Substitutions in a minibinder against a surface-adhesin E family protein

The target was a surface-adhesin E family protein from the Acinetobacter calcoaceticus/baumannii complex.

Target sequence: MSYQLIKSISDSIVIAPVKTTSVNLGDSNSIGLWQFDCKNKKMMLLSTTTYSISNSKIFSIEEVEFPEEVPAIPNSMANRILEMACVLNYIKNN

Starting binder: MPYEEIRTPQGLYRLYRLPGERLLVLPADASPAEFERARAAVLADEDAELAAELARRAEGADPADDREVRFYPGVFRADDGTVFTIYAKRRRPQ

Predicted starting complex, target first:
Amino acid sequence: MSYQLIKSISDSIVIAPVKTTSVNLGDSNSIGLWQFDCKNKKMMLLSTTTYSISNSKIFSIEEVEFPEEVPAIPNSMANRILEMACVLNYIKNN
Amino acid sequence: MPYEEIRTPQGLYRLYRLPGERLLVLPADASPAEFERARAAVLADEDAELAAELARRAEGADPADDREVRFYPGVFRADDGTVFTIYAKRRRPQ
């Protein structure tokens, strides 16, 4: 496999943490670890971590036993997340 | 506020470099209010190290991987006010 092909495959697959913060007051946040396929517009949740905002203690880490790729539906919030992850990955590789 | 434009297959984005080696990425059509909220969220973010640790656990530990790893967050807000922070991994060789 050529260097260009290897980099292209690597550049199209992104593993990125995604933090979700509600506007409601609370001490709990979550970070989902996602794998994004930027070429085929698919995403796969790998794990979810819930933690305390005030002291950073982890409440739980739930790893997905059998992750499944799902399509990022056009014009959905999921697709916006995928697009952002892919843009950030592009910037990282510059 | 200076920015770089980034043309991607998913659209046009603006990259802002913020204090503390932080990166803010938004769609090019983000409103000034969206920009200010996202900038505030990036500057207040304290979870990049936790996000980096979760990503390392999923990829397997490597002592060379835990040095000077910085995440460049991208932030956007859903219609219901929920904020998503997406962390893009950057590694600097030492």
């Amino acid at each position: 496999m050529s260097y260009q092909l290897i980099k292209s495959i690597s550049d199209s697959i992104v593993i990125a943490p995604v933090k979700t913060t509600s506007v409601n007051l609370g001490d709990s946040n979550s970070i989902g670890l996602w794998q994004f396929d930027c070429k085929n517009k698919k995403m796969m949740l790998l794990s979810t971590t819930t933690y305390s905002i005030s002291n950073s203690k982890i409440f739980s880490i739930e790893e997905v036993e059998f992750p499944e790729e799902v399509p990022a539906i056009p014009n959905s919030m999921a697709n916006r997340i995928l697009e952002m992850a892919c843009v950030l990955n592009y910037i990282k590789n510059n | 506020m200076p920015y770089e434009e980034i043309r991607t297959p998913q659209g046009l984005y603006r990259l802002y470099r913020l204090p503390g080696e932080r990166l803010l990425v938004l769609p090019a059509d983000a409103s000034p209010a969206e920009f200010e909220r996202a900038r505030a969220a990036v500057l207040a973010d304290e979870d990049a190290e936790l996000a980096a640790e979760l990503a390392r656990r999923a990829e397997g530990a490597d002592p060379a991987d835990d040095r000077e790893v910085r995440f460049y967050p991208g932030v956007f807000r859903a219609d219901d006010g929920t904020v998503f922070t997406i962390y893009a991994k950057r590694r600097r060789p030492q």

All structures and binding outcomes here were predicted by computer modeling, and none was measured.

The first mutant carried G74V in binder strand 4, where glycine grazed target M84 and L88. Predicted binding was unchanged, so the starting design remained the baseline. The binder shifted, and valine found no lasting partner, which may explain why its extra bulk added nothing.

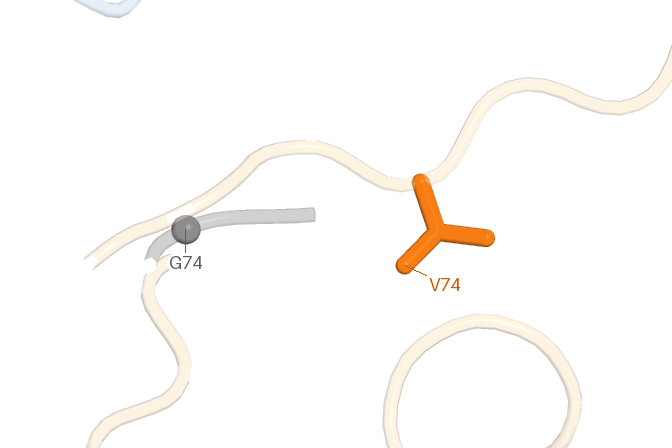
G74V, with the old side chain gray and the new one orange; target residues, blue in close-ups, are too distant to appear here. Only one of the repeated predictions is pictured each time, with dashes for its possible hydrogen bonds; the text goes by what most predictions agree on, which may be fewer bonds.

A58L enlarged a helix 2 alanine that only brushed target L33. The substitution was predicted to be harmless but no improvement, and was not kept. Leucine reached target L33, L46 and E63, showing that added contacts need not bring an advantage.

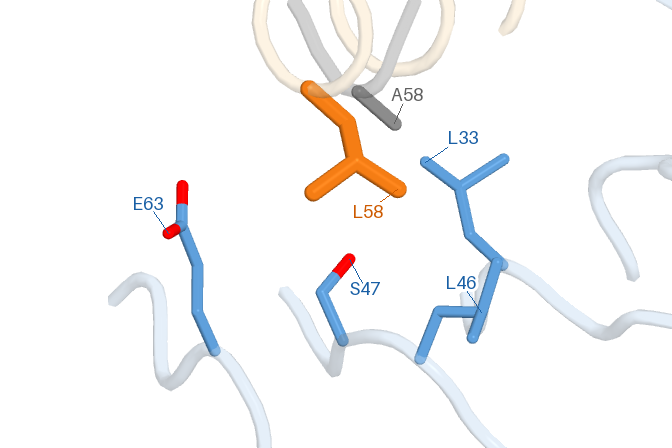
A58L with target L33, L46, S47 and E63.

In strand 5, F84R replaced a ring that lay against target T20, M77 and I81. Predicted binding was weaker. Arginine kept those partners and added target V18, while binder I86 lost target I81 and L88. Its broad, charged tip may have suited this largely nonpolar patch poorly.

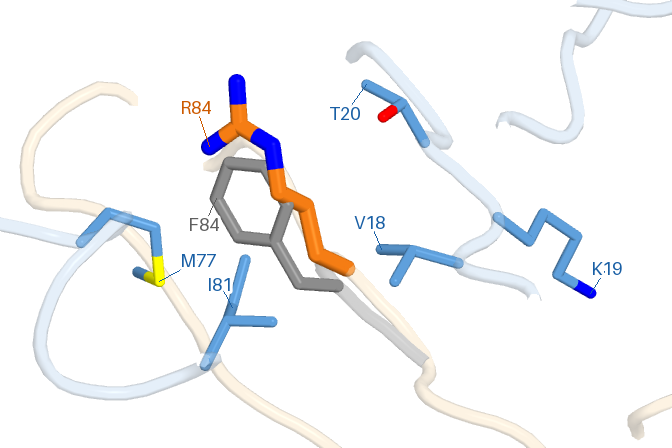
F84R with target V18, T20, M77 and I81.

F84K put lysine in place of the same ring beside target T20, M77 and I81. Predicted binding held level, and the baseline stayed. Lysine kept these contacts and hydrogen-bonded to target T20, perhaps compensating for the ring. Binder I86 lost the same partners as with arginine, so neither that loss nor positive charge alone explained the previous result.

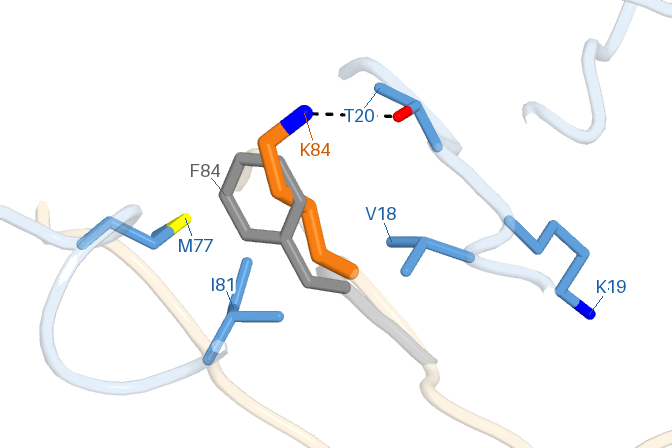
F84K with target V18, T20, M77 and I81.

V25Y altered a strand 3 valine that touched target M84, L88 and I91. There was no clear change in predicted binding, and valine was retained. Tyrosine met target L88 and I91 but not M84, so the larger ring apparently offered no better fit.

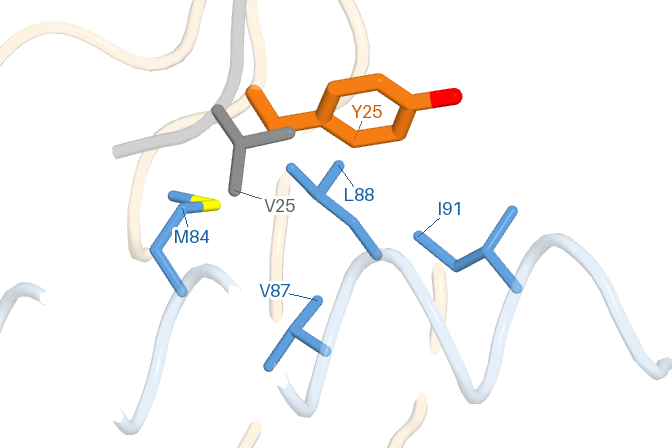
V25Y with target M84, V87, L88 and I91.

L15Y changed a strand 2 leucine that had no consistent target contact. Predicted binding was about the same, and the substitution was set aside. Tyrosine reached target I91, a gain possibly offset as binder Y87 stopped resting against target K19.

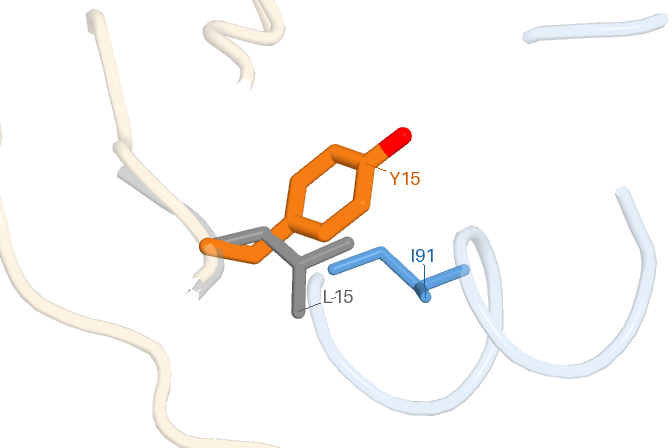
L15Y with target I91.

A88L lengthened a strand 5 alanine that sat against target L88. Predicted binding was stronger, and this mutant became the baseline. The new leucine touched target L88, N89 and K92, probably covering helical surface that a methyl group could not reach. The binder also repositioned, gaining backbone hydrogen bonds from its E5 to target M1 and its E21 to target K92, while its I6 moved from target I91 to V87.

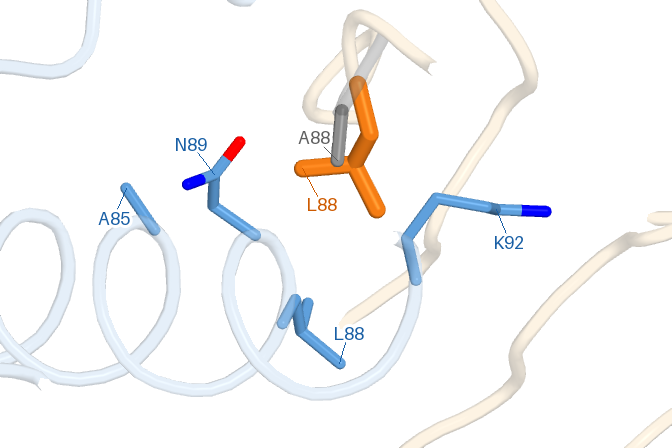
A88L with target A85, L88, N89 and K92.

On that background, I6A in strand 1 was paired with L23Y in strand 3. The isoleucine had touched target V87, and the leucine target L88 and K92. Together they reduced predicted binding. In a shifted pose, alanine met target I91, tyrosine had no stable partner, and the bonds from binder E5 and E21 disappeared. Lost nonpolar packing at either position could have been responsible.

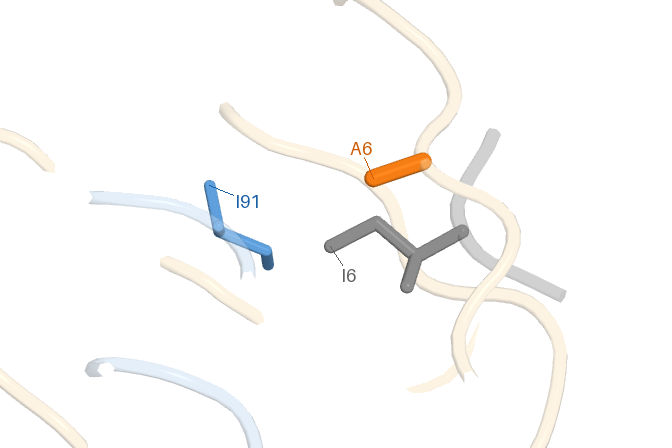
I6A with target I91, the old binder overlaid on the new pose.

D47H replaced a helix 2 aspartate that formed a salt bridge with target K19 and a hydrogen bond with target Y51. Predicted binding was much weaker. Histidine still bonded to target Y51 and also touched I53, but the salt bridge vanished and the binder moved. A mostly neutral ring probably could not replace a negative charge next to lysine.

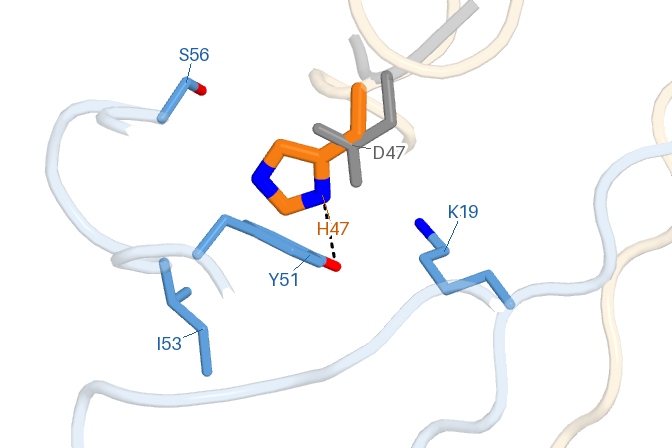
D47H with target K19, Y51, I53 and S56.

One helical turn along, L50I reshaped a leucine in contact with target Y51 and I58. It was predicted to be harmful. Isoleucine kept target Y51 but exchanged I58 for I31, and the pose changed. The two side chains are equal in size, so branching nearer the backbone was the likely difficulty.

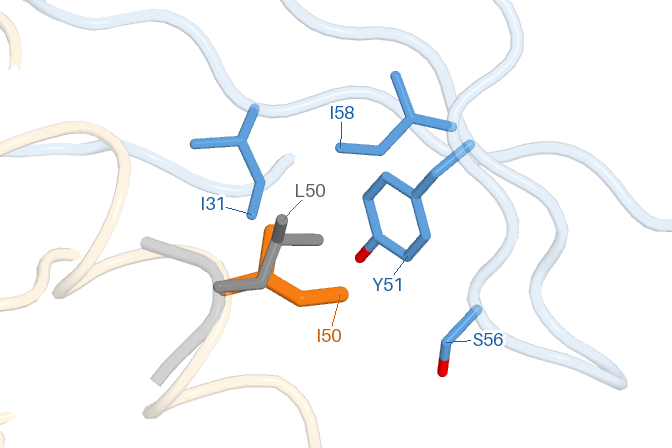
L50I with target I31, Y51, S56 and I58.

T82R and V83T came together in strand 5. Binder T82 had only skimmed target T20, while V83 shared a backbone hydrogen bond with target T21. Predicted binding improved, and both substitutions joined A88L in the baseline. Arginine lay against target M77, and threonine added packing against target T21 while preserving the backbone bond. Farther away, binder R7 gained a backbone bond to target L5, and binder R17 a hydrogen bond to target Y3. Local and distant gains may both have helped, but neither substitution was tested alone.

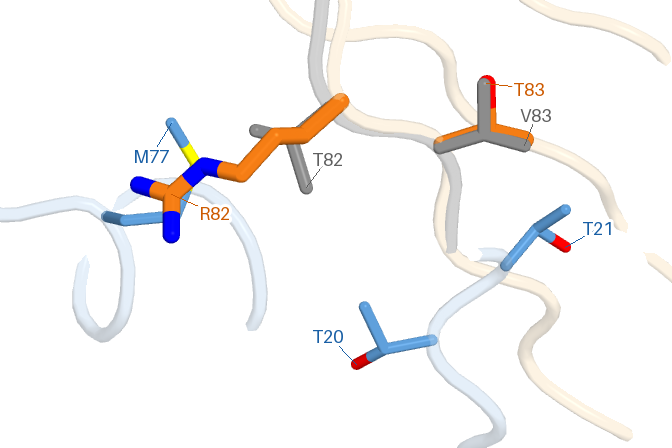
T82R and V83T with target T20, T21 and M77.

D47H was then combined with R77P in strand 4. The aspartate had still engaged target K19 and Y51, whereas the arginine had no persistent partner. Predicted binding was greatly reduced. Histidine touched target Y51 and hydrogen-bonded to S56, and proline scarcely reached target R80. Proline can disrupt a strand, but the missing salt bridge may have been enough to account for the drop.

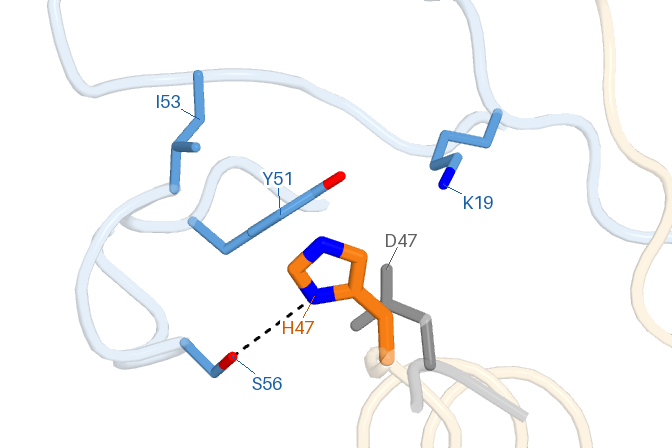
D47H of the double mutant with target K19, Y51, I53 and S56.

F76V shrank a strand 4 phenylalanine that rested on target R80 and M84. This was predicted to be very harmful. Valine kept both partners and even added target M77 and I81, but the binder shifted and its E4 lost target M1 and Y3. The large ring may have supported a pose that let distant contacts form.

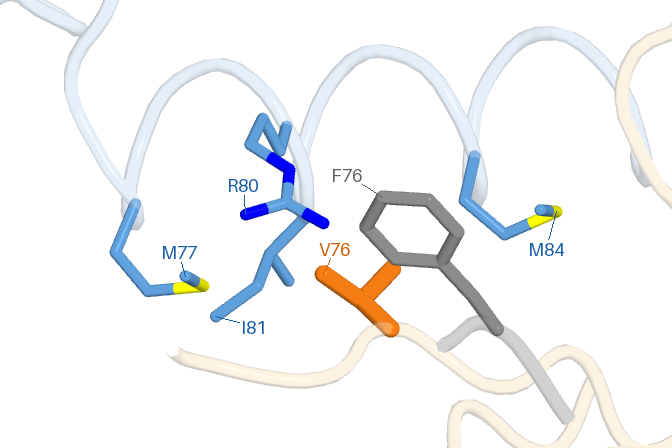
F76V with target M77, R80, I81 and M84.

D47H was next made alone on the current baseline, again removing the aspartate that met target K19 and Y51. The mutant had far weaker predicted binding. Histidine lay against target Y51 and S56 without a salt bridge, so the proline was not needed for a large loss.

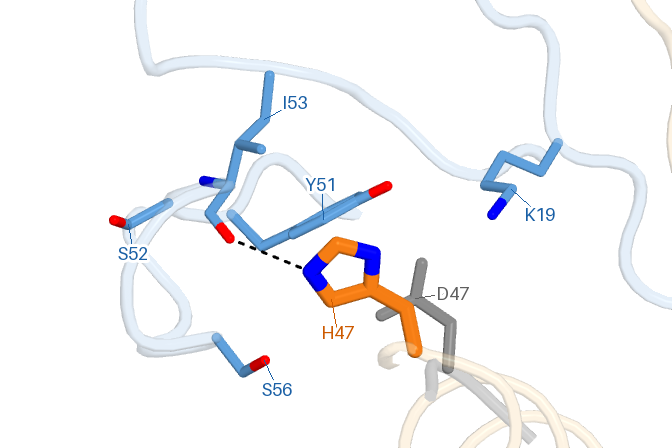
D47H with target K19, Y51, I53 and S56.

Another mutant joined Q10E with G74A. The glutamine, in a loop, had leaned on target R80, and the glycine had faint contact with target L88. Predicted binding fell sharply. Alanine settled against target L88, and glutamate formed a salt bridge with target K41 but also sat near the negative target E83. Repulsion or the lost R80 contact may have outweighed the gains.

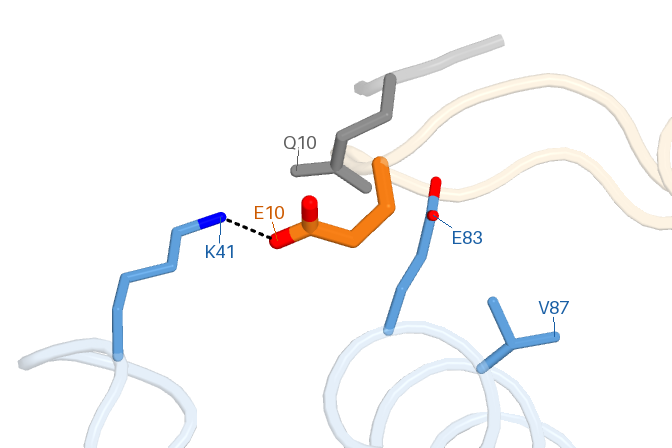
Q10E of the double mutant with target K41, E83 and V87, the old binder overlaid on the new pose.

K89L replaced a strand 5 lysine linked to target N93 by a backbone hydrogen bond. Predicted binding was far weaker. The bond switched to target K92, the pose moved, and binder E4 lost target M1 and Y3. The local contacts did not explain why the side chain mattered so much.

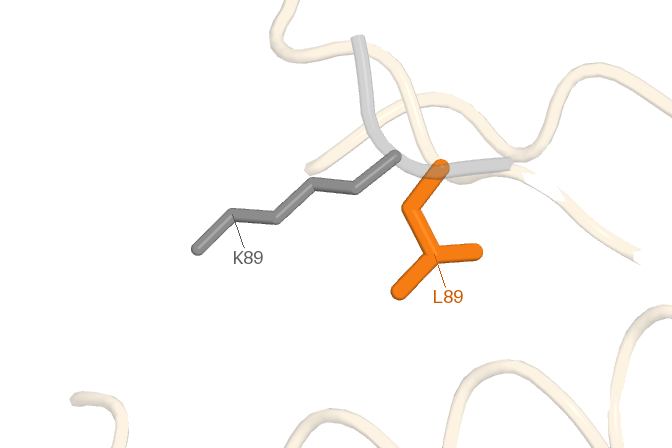
K89L, with no target residue near enough to be drawn.

Q10E was also tested by itself, changing the glutamine beside target R80. It too was predicted to be very harmful. Glutamate bridged to target K41 and touched V87, while binder R7 lost its backbone bond to target L5 and binder E21 its salt bridge to target K92. Drawing the loop toward a new partner may have cost more than it returned, with or without G74A.

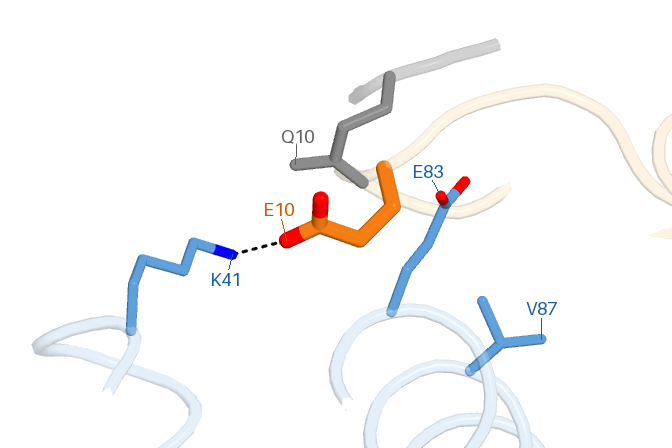
Q10E with target K41, E83 and V87, the old binder overlaid on the new pose.

Y72L and F76V removed two rings from strand 4, the first touching target K92 and the second target R80 and M84. Predicted binding was reduced. Leucine met target I91 and K92, and valine met target M77, R80 and M84, but the binder shifted and its E4 again lost target M1 and Y3. The drop was smaller than with F76V alone, so Y72L may have partly compensated.

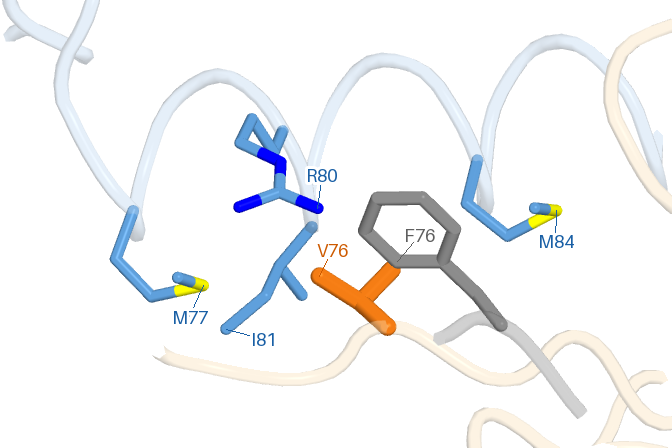
F76V of the double mutant with target M77, R80, I81 and M84.

D47H was paired with F76V, changing both the aspartate at target K19 and Y51 and the ring at target R80 and M84. Predicted binding was much weaker. Histidine hydrogen-bonded to target Y51 and the I53 backbone, and valine added target M77. In the shifted pose, these contacts apparently could not make up for the lost charge and bulk.

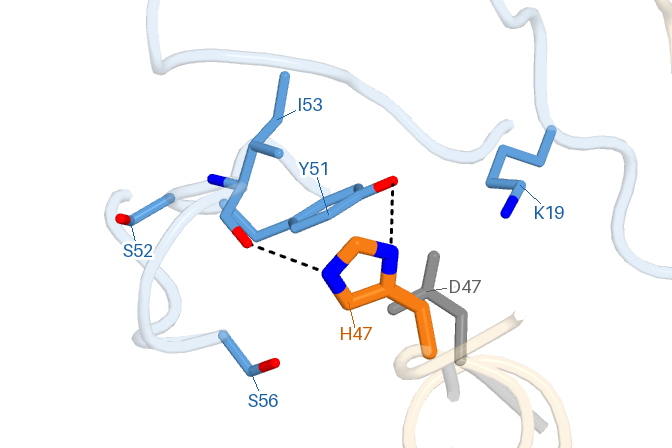
D47H of the double mutant with target K19, Y51, I53 and S56.

The best design overall carried T82R, V83T and A88L. Its interface was modeled with confidence, and its predicted binding was far stronger than that of the starting design.

Final binder: MPYEEIRTPQGLYRLYRLPGERLLVLPADASPAEFERARAAVLADEDAELAAELARRAEGADPADDREVRFYPGVFRADDGRTFTIYLKRRRPQ

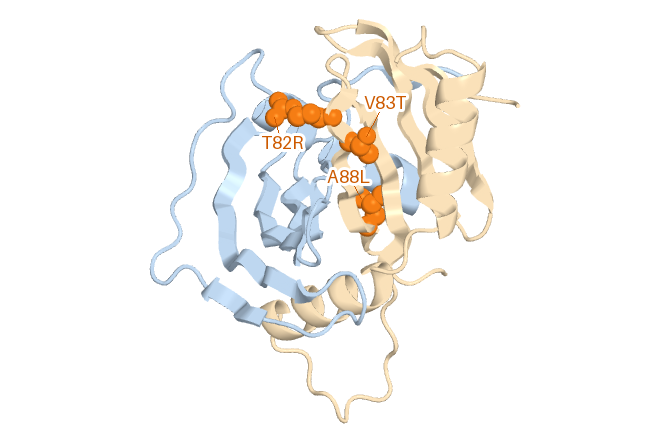
The final complex, with the target pale blue, the binder pale orange, and the T82R, V83T and A88L side chains as orange spheres.

The predictions favored a binder that paired backbones with the target in two places: binder T83, T85 and Y87 with target T21, K19 and P17, and binder E5 and R7 with target M1, Y3 and L5. Both improvements came from substitutions in strand 5, namely leucine at binder position 88 against the target helix, and arginine with threonine at 82 and 83 beside target M77 and T21.

They also favored keeping negatively charged D47 next to target K19, aromatic F76 over target R80 and M84, the leucine shape of L50 against target Y51 and I58, neutral Q10 by target R80, and binder K89. Binder position 84 accepted phenylalanine or lysine but fared worse with arginine, and extra bulk at 15, 25, 58 or 74 alone brought no predicted gain. The changes to avoid, on these predictions, were removing the charge at binder position 47, shrinking 76, making 10 acidic, L50I, K89L, and I6A combined with L23Y, even where the replacement made new contacts.